User: What surface does this nanobody cover on its target, a bacterial HIT domain-containing protein?

Target: MSEWFYEDEECWIAECESCSVPMVVWRQHDPDPPEEVRMRLHQLLAEVVEKHFTFEMRIDDNMRTIPTHYHAHARPKSGFYGHGTRRPTA

Starting binder: EVQLVESGGGVVQPGGSLRLSCAASGFTADYYVMYWYRQAAGIERELIASIDNGGGIRYVDSVKGRFTISRDNSENTMYLQMNSLRAEDTGLYYCAKFDFTRIPGGSPIDVRKYWGQGTLVTVSS

This is the structural model for those sequences.
Amino acid sequence: MSEWFYEDEECWIAECESCSVPMVVWRQHDPDPPEEVRMRLHQLLAEVVEKHFTFEMRIDDNMRTIPTHYHAHARPKSGFYGHGTRRPTA
Amino acid sequence: EVQLVESGGGVVQPGGSLRLSCAASGFTADYYVMYWYRQAAGIERELIASIDNGGGIRYVDSVKGRFTISRDNSENTMYLQMNSLRAEDTGLYYCAKFDFTRIPGGSPIDVRKYWGQGTLVTVSS
Repeated sequence: MSEWFYEDEECWIAECESCSVPMVVWRQHDPDPPEEVRMRLHQLLAEVVEKHFTFEMRIDDNMRTIPTHYHAHARPKSGFYGHGTRRPTA
Repeated sequence: EVQLVESGGGVVQPGGSLRLSCAASGFTADYYVMYWYRQAAGIERELIASIDNGGGIRYVDSVKGRFTISRDNSENTMYLQMNSLRAEDTGLYYCAKFDFTRIPGGSPIDVRKYWGQGTLVTVSS
């Protein structure tokens, strides 16, 4: 089941159902955000990882499944570990 | 060169206040989400507050209502006003930012975290 980590008027961040890593999605119906927006989306995604996950991250914004909205995944830097490791709940 | 310098730490009694500063150079701080972290002895650094480039501000529950993050873009400086300090607030306080670098060929974006040297806060009777 996907977990919802963050949302505001510009974006939302939730667990990707197929790969269990956090993903940020821009709410505008546009695949190409202005640089300032893209930077904010990346930084919010990194913050979610810092709060909820323990892996060292890279960002993957290859948009294979939702070409109409900009989105990006935070993935572990090493593919050998496969899944993001959650921080224990308080 | 990216540089972050924390200052304003010190020794204070419980219930007291301190104001931390994070002076940034080598980048324009208001284009970035800026973070405060703290680290008590023997534990990993804890994110406590963030201020984003759209003006959004977020705190962890343990500091909400007591700490206030702000920035002065004309001075390229971020602040953390800490009120009602408690013994558990003792630790080394860092400001931080992330950099994101697209690798040629459409590879994933590399993520790097920058820290200052930290400023020590001691809350003790």

Advisor: It covers a helix, including target H42, Q43, A46, E47 and E50, and a neighbouring strand from M57 to D60. Numbering is sequential along each chain, with no antibody scheme. All structures and binding outcomes here are computed, and none has been measured. Each candidate is compared with its parent, the best design so far.

User: Does F100T cost us anything in binding?

Advisor: Yes, predicted binding falls sharply. Binder F100, in CDR3, rests against target H42, Q43, A46 and I59, spanning helix and strand. The candidate has no reliable pose, perhaps because a small, polar threonine cannot fill that space.

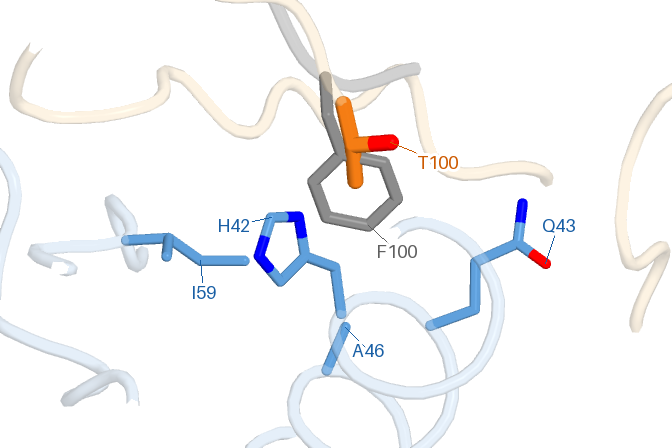
F100T beside target H42, Q43, A46 and I59, with the old side chain gray, the new one orange and target residues blue. Here and below, any dashes link polar atoms that lie close in one sampled model; a bond that most other predictions lack is treated as absent in the text.

User: Will Y32F+N53S+F98A let the binder engage more strongly?

Advisor: No, it is predicted to engage far less strongly. In the parent, Y32 lies against target M39 and Q43, N53 grazes target R40 and Q43, and F98 covers target A46 and E50. Losing the F98 ring could leave a gap, but the new pose is uncertain and no mutation is isolated.

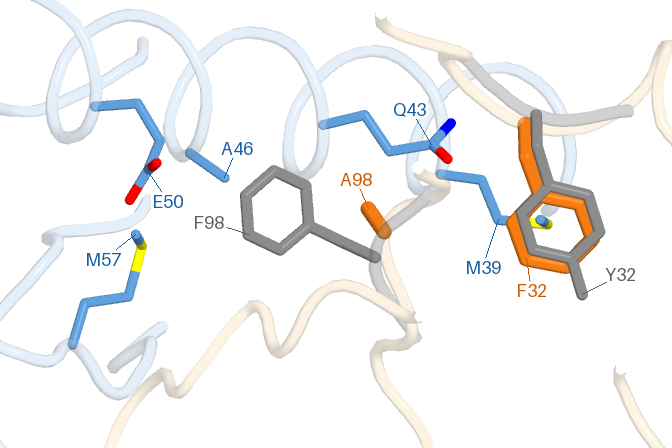
F98A and Y32F, with target M39, Q43, A46 and E50.

User: Is F100W likely to be harmful?

Advisor: Yes, it is expected to be very harmful, and no convincing complex emerges. Tryptophan is still aromatic, but its double ring may be too bulky between the target's helix and I59.

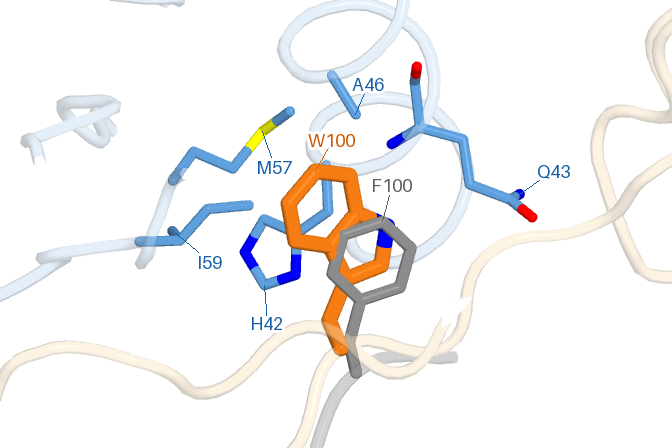
F100W with target H42, Q43, A46, M57 and I59.

User: Is there a binding cost to V111Y?

Advisor: Yes, a large predicted one. Binder V111, in CDR3, nestles against target M57, R58 and I59, while its backbone hydrogen-bonds to target K77. The candidate cannot be placed reliably, and I suspect tyrosine crowds the strand.

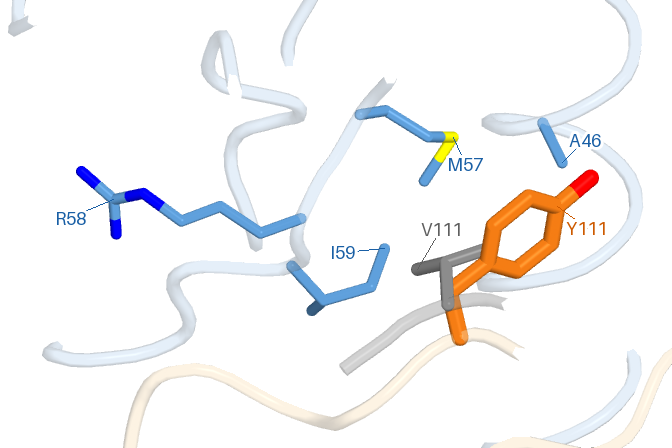
V111Y with target A46, M57, R58 and I59.

User: Will F100H strengthen the interaction?

Advisor: No, the computed interaction is much weaker, with an unsettled pose. Histidine offers a smaller, more polar ring, probably a poor partner for the nonpolar target A46 and I59.

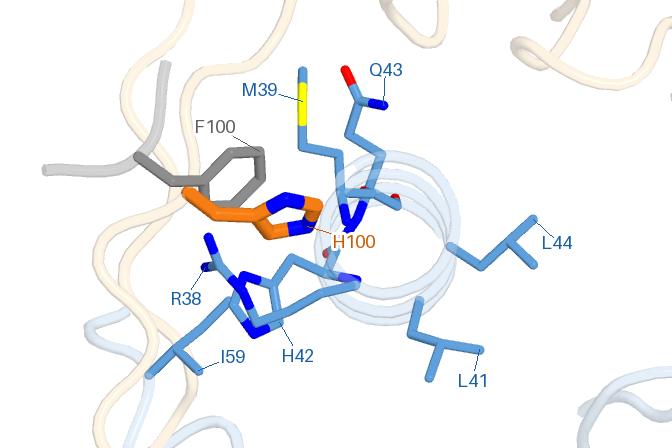
F100H among target residues including H42, Q43 and I59.

User: Is F100Y likely to hurt?

Advisor: Yes, it is predicted to hurt badly. Tyrosine adds only a hydroxyl, yet no dependable pose remains. The site near target H42 and I59 may lack room or a hydrogen-bond partner for that group.

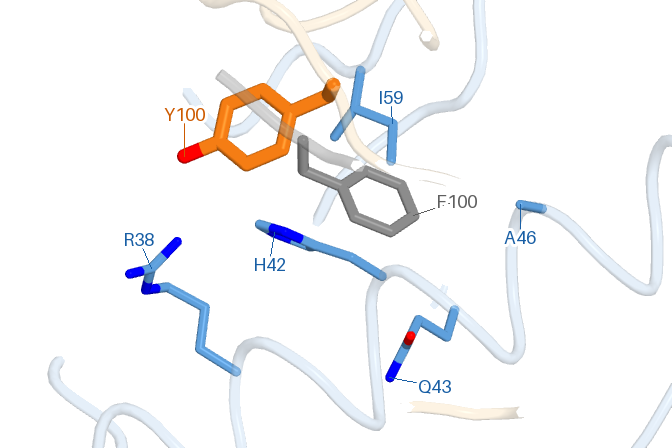
F100Y with target R38, H42, Q43, A46 and I59.

User: Do we give up any binding with F100M?

Advisor: Yes, much of the predicted binding goes, along with any clear pose. Methionine is hydrophobic but flexible, which suggests that the target's helix and strand favor phenylalanine's flat shape as well as its nonpolar character.

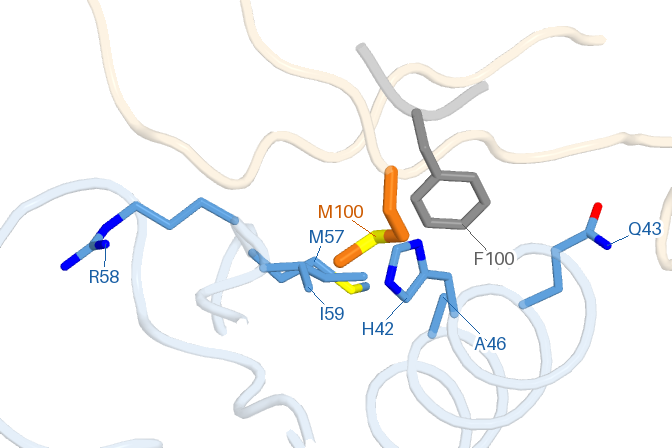
F100M with target H42, Q43, A46 and M57 to I59.

User: Will D99E make the binder hold more tightly?

Advisor: Yes, it is predicted to hold more tightly, and this candidate becomes the parent. Neither aspartate nor the longer glutamate keeps a steady contact with the target from this CDR3 position, so the contacts do not explain the gain.

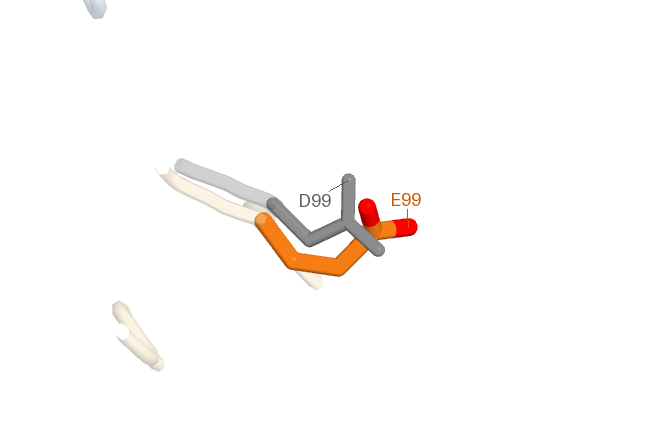
D99E, with no target residue close enough to draw.

User: Is I109E likely to damage binding?

Advisor: Yes, severe damage is predicted. Binder I109, in CDR3, pairs with target I59 through a backbone hydrogen bond and also presses against it. The candidate's placement is unreliable, plausibly because a charge is costly against that nonpolar side chain.

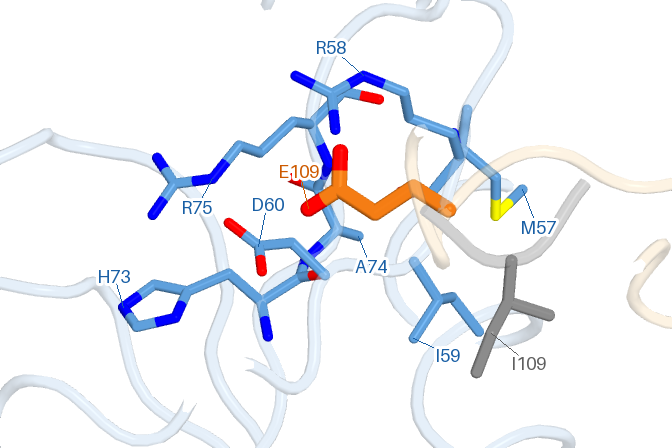
I109E with target residues including M57, R58, I59 and D60.

User: Does Y31N cost us anything?

Advisor: No, predicted binding stays about level, and the parent is kept. Binder Y31, in CDR1, only brushes target M39, and asparagine makes no lasting contact, so there seems little to lose in this parent.

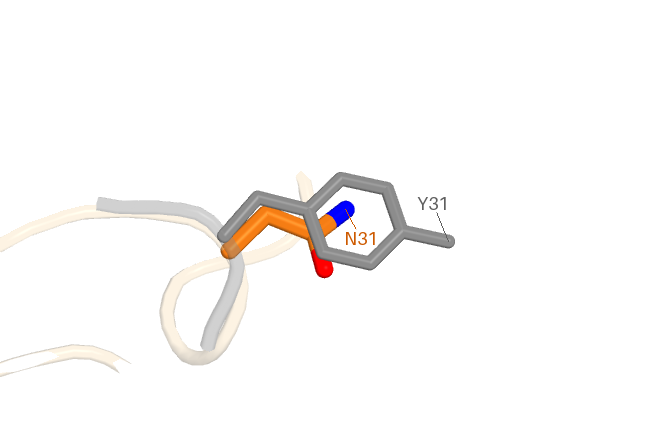
Y31N, with no target residue near enough to show.

User: Will I109L give stronger engagement?

Advisor: No, modelled engagement is far weaker, with no trustworthy pose. Leucine matches isoleucine in size but branches farther from the backbone. Together with I109E, this suggests that pairing with target I59 depends on shape, and perhaps on isoleucine's preference for an extended backbone.

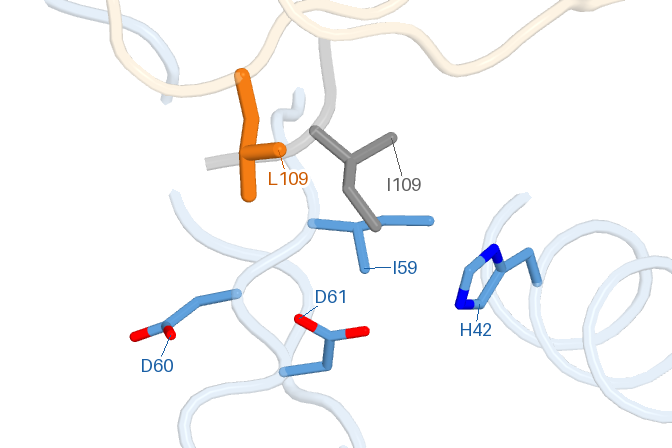
I109L with target H42, I59, D60 and D61.

User: Is Y31K+S50T+R58Q likely to be harmful?

Advisor: Yes, the prediction is much worse. In the parent's CDR2, S50 hydrogen-bonds to target E47 and binder R58 forms a salt bridge with it. The new T50 merely touches that glutamate, and Q58 bonds to target K51 instead. Binder K31 makes no steady contact, and binder Y35 loses its bond to the backbone of target Q43. Taking polar partners from target E47 is a plausible cause, though the mutations are not separated.

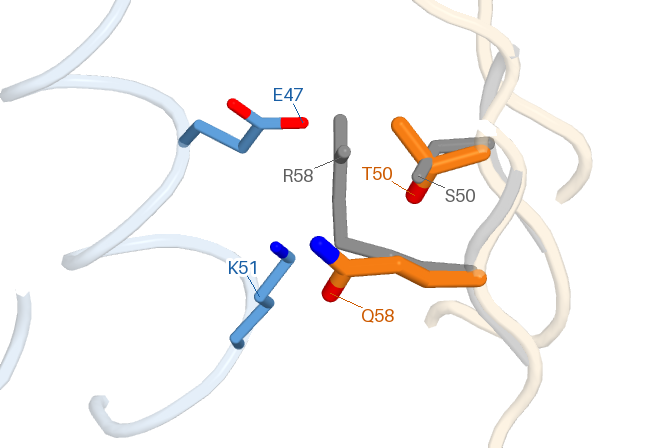
Binder R58Q and S50T, with target E47 and K51.

User: Does Y35K+F98L+S107H sacrifice any binding?

Advisor: Yes, the computed loss is large. The parent's Y35 contacts target Q43 and E47, its F98 covers target A46 and E50, and its S107 skims target I59 to N62. Removing both rings from the helix may matter, but with combined mutations and no secure pose, the cause stays open.

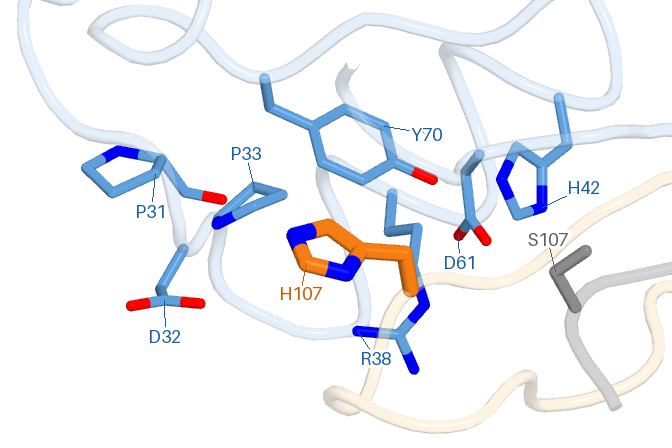
S107H with target residues including R38, H42 and D61.

User: Will P108E let the binder engage more strongly?

Advisor: Yes, stronger binding is predicted, and it joins D99E in the parent. Like proline, this CDR3 glutamate leans on target R58, but it adds a salt bridge there. Binder S107 also gains a backbone hydrogen bond with target D61. These gains apparently outweigh the nearby negative charge of target D60 and the lost contact between binder L47 and target K51.

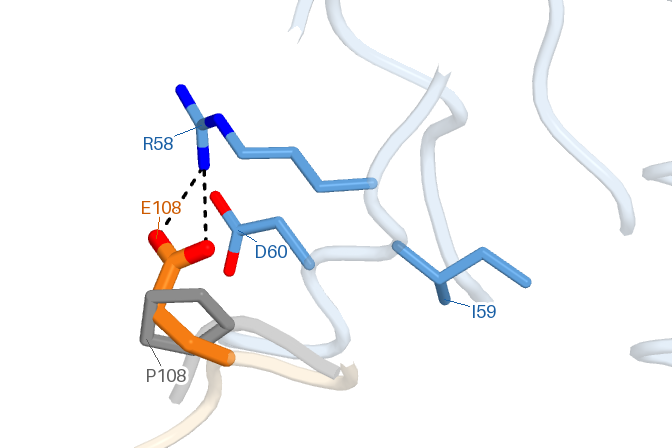
P108E with target R58, I59 and D60.

User: Is T101R+P104S+G106T likely to impair binding?

Advisor: No, it is predicted to help, and all three mutations are carried forward. None of these CDR3 positions steadily touches the target before or after. Elsewhere, binder Y31 settles onto target M39, R40 and Q43, while binder Y32 leaves target M39. Hydrogen bonds from binder Y35 to the target Q43 backbone and from binder S50 to target E47 disappear. The loop may shift how the binder sits, but no single mutation can take the credit.

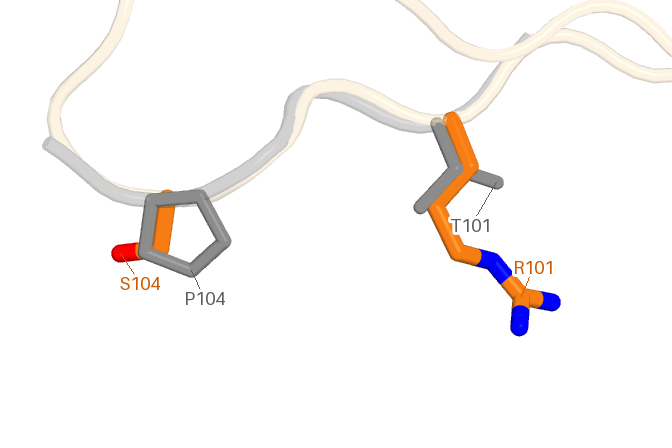
T101R and P104S, with no target residue within drawing range.

User: Does S107A carry a cost?

Advisor: Yes, predicted binding drops, so serine stays. Alanine keeps the backbone bond with target D61 and the contact with target N62, but lacks the hydrogen bond to target D60. Binder Y31 also leaves the helix, although binder V33 and Y35 gain bonds to target Q43, and binder E44 pairs with target R87. The serine hydroxyl therefore seems useful.

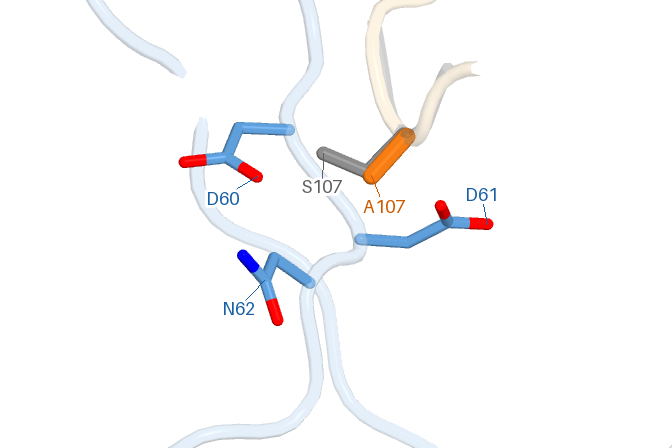
S107A with target D60, D61 and N62.

User: Will E108P tighten binding?

Advisor: No, restoring proline is predicted to weaken it greatly. Both residues lie against target R58, and this parent shows no salt bridge there, so local contacts do not explain the drop. Binder Y31 again leaves the helix, while binder V33, E44 and S50 gain polar contacts. Glutamate may help through general charge attraction or a less constrained backbone.

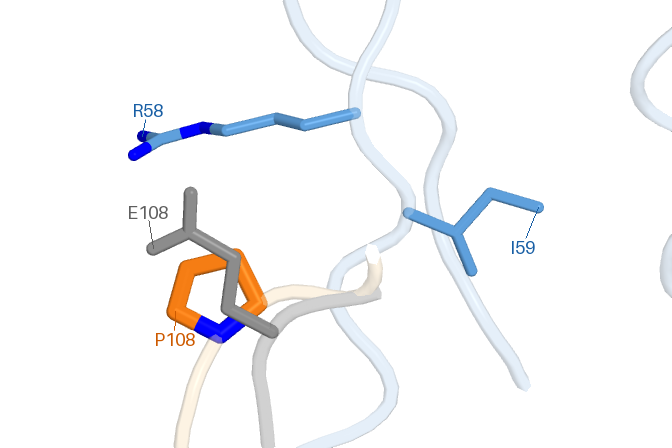
E108P with target R58 and I59.

User: Which design comes out best overall?

Advisor: The one carrying D99E+T101R+P104S+G106T+P108E. It is predicted to bind far better than the starting design, with a confidently modelled interface.

Its sequence is: EVQLVESGGGVVQPGGSLRLSCAASGFTADYYVMYWYRQAAGIERELIASIDNGGGIRYVDSVKGRFTISRDNSENTMYLQMNSLRAEDTGLYYCAKFEFRRISGTSEIDVRKYWGQGTLVTVSS

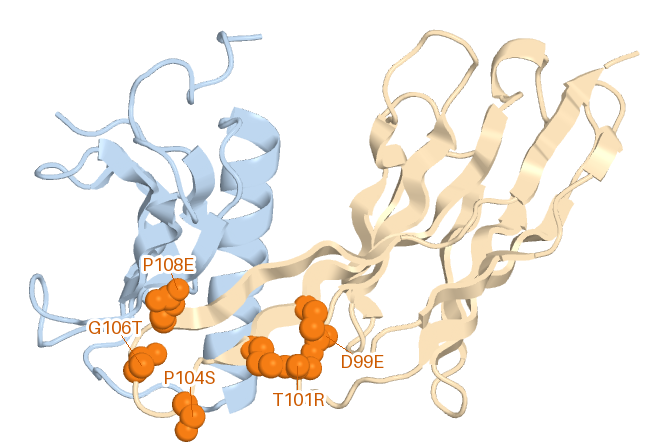
The whole final complex, with the target pale blue, the binder pale orange and side chains that differ from the start as orange spheres.

User: What does this target want from a binder?

Advisor: The predictions favor a closely fitted nonpolar core in CDR3: phenylalanine at 100 between helix and strand, isoleucine at 109 paired with target I59, and compact valine at 111.

Along the helix, they favor keeping the binder's aromatic Y31 and F98, although Y31 appears dispensable before the loop changes. The helix's acids take polar partners: binder Y35 and R58 for target E47, and binder Y37 and K113 for target E50. Support for these comes from modelled contacts and, for some, combined mutations.

Along the strand, the predictions favor binder serine 107 beside target D60 and binder glutamate 108 beside target R58, with salt bridges from binder R102 to target D61 and binder D110 to target K77. They also favor D99E and the grouped T101R+P104S+G106T, despite their lack of steady contact.

They argue against smaller, larger, more polar or more flexible replacements for binder F100, glutamate or even leucine at 109, a bulky ring at 111, proline at 108, and probably leaving target E47 short of polar partners.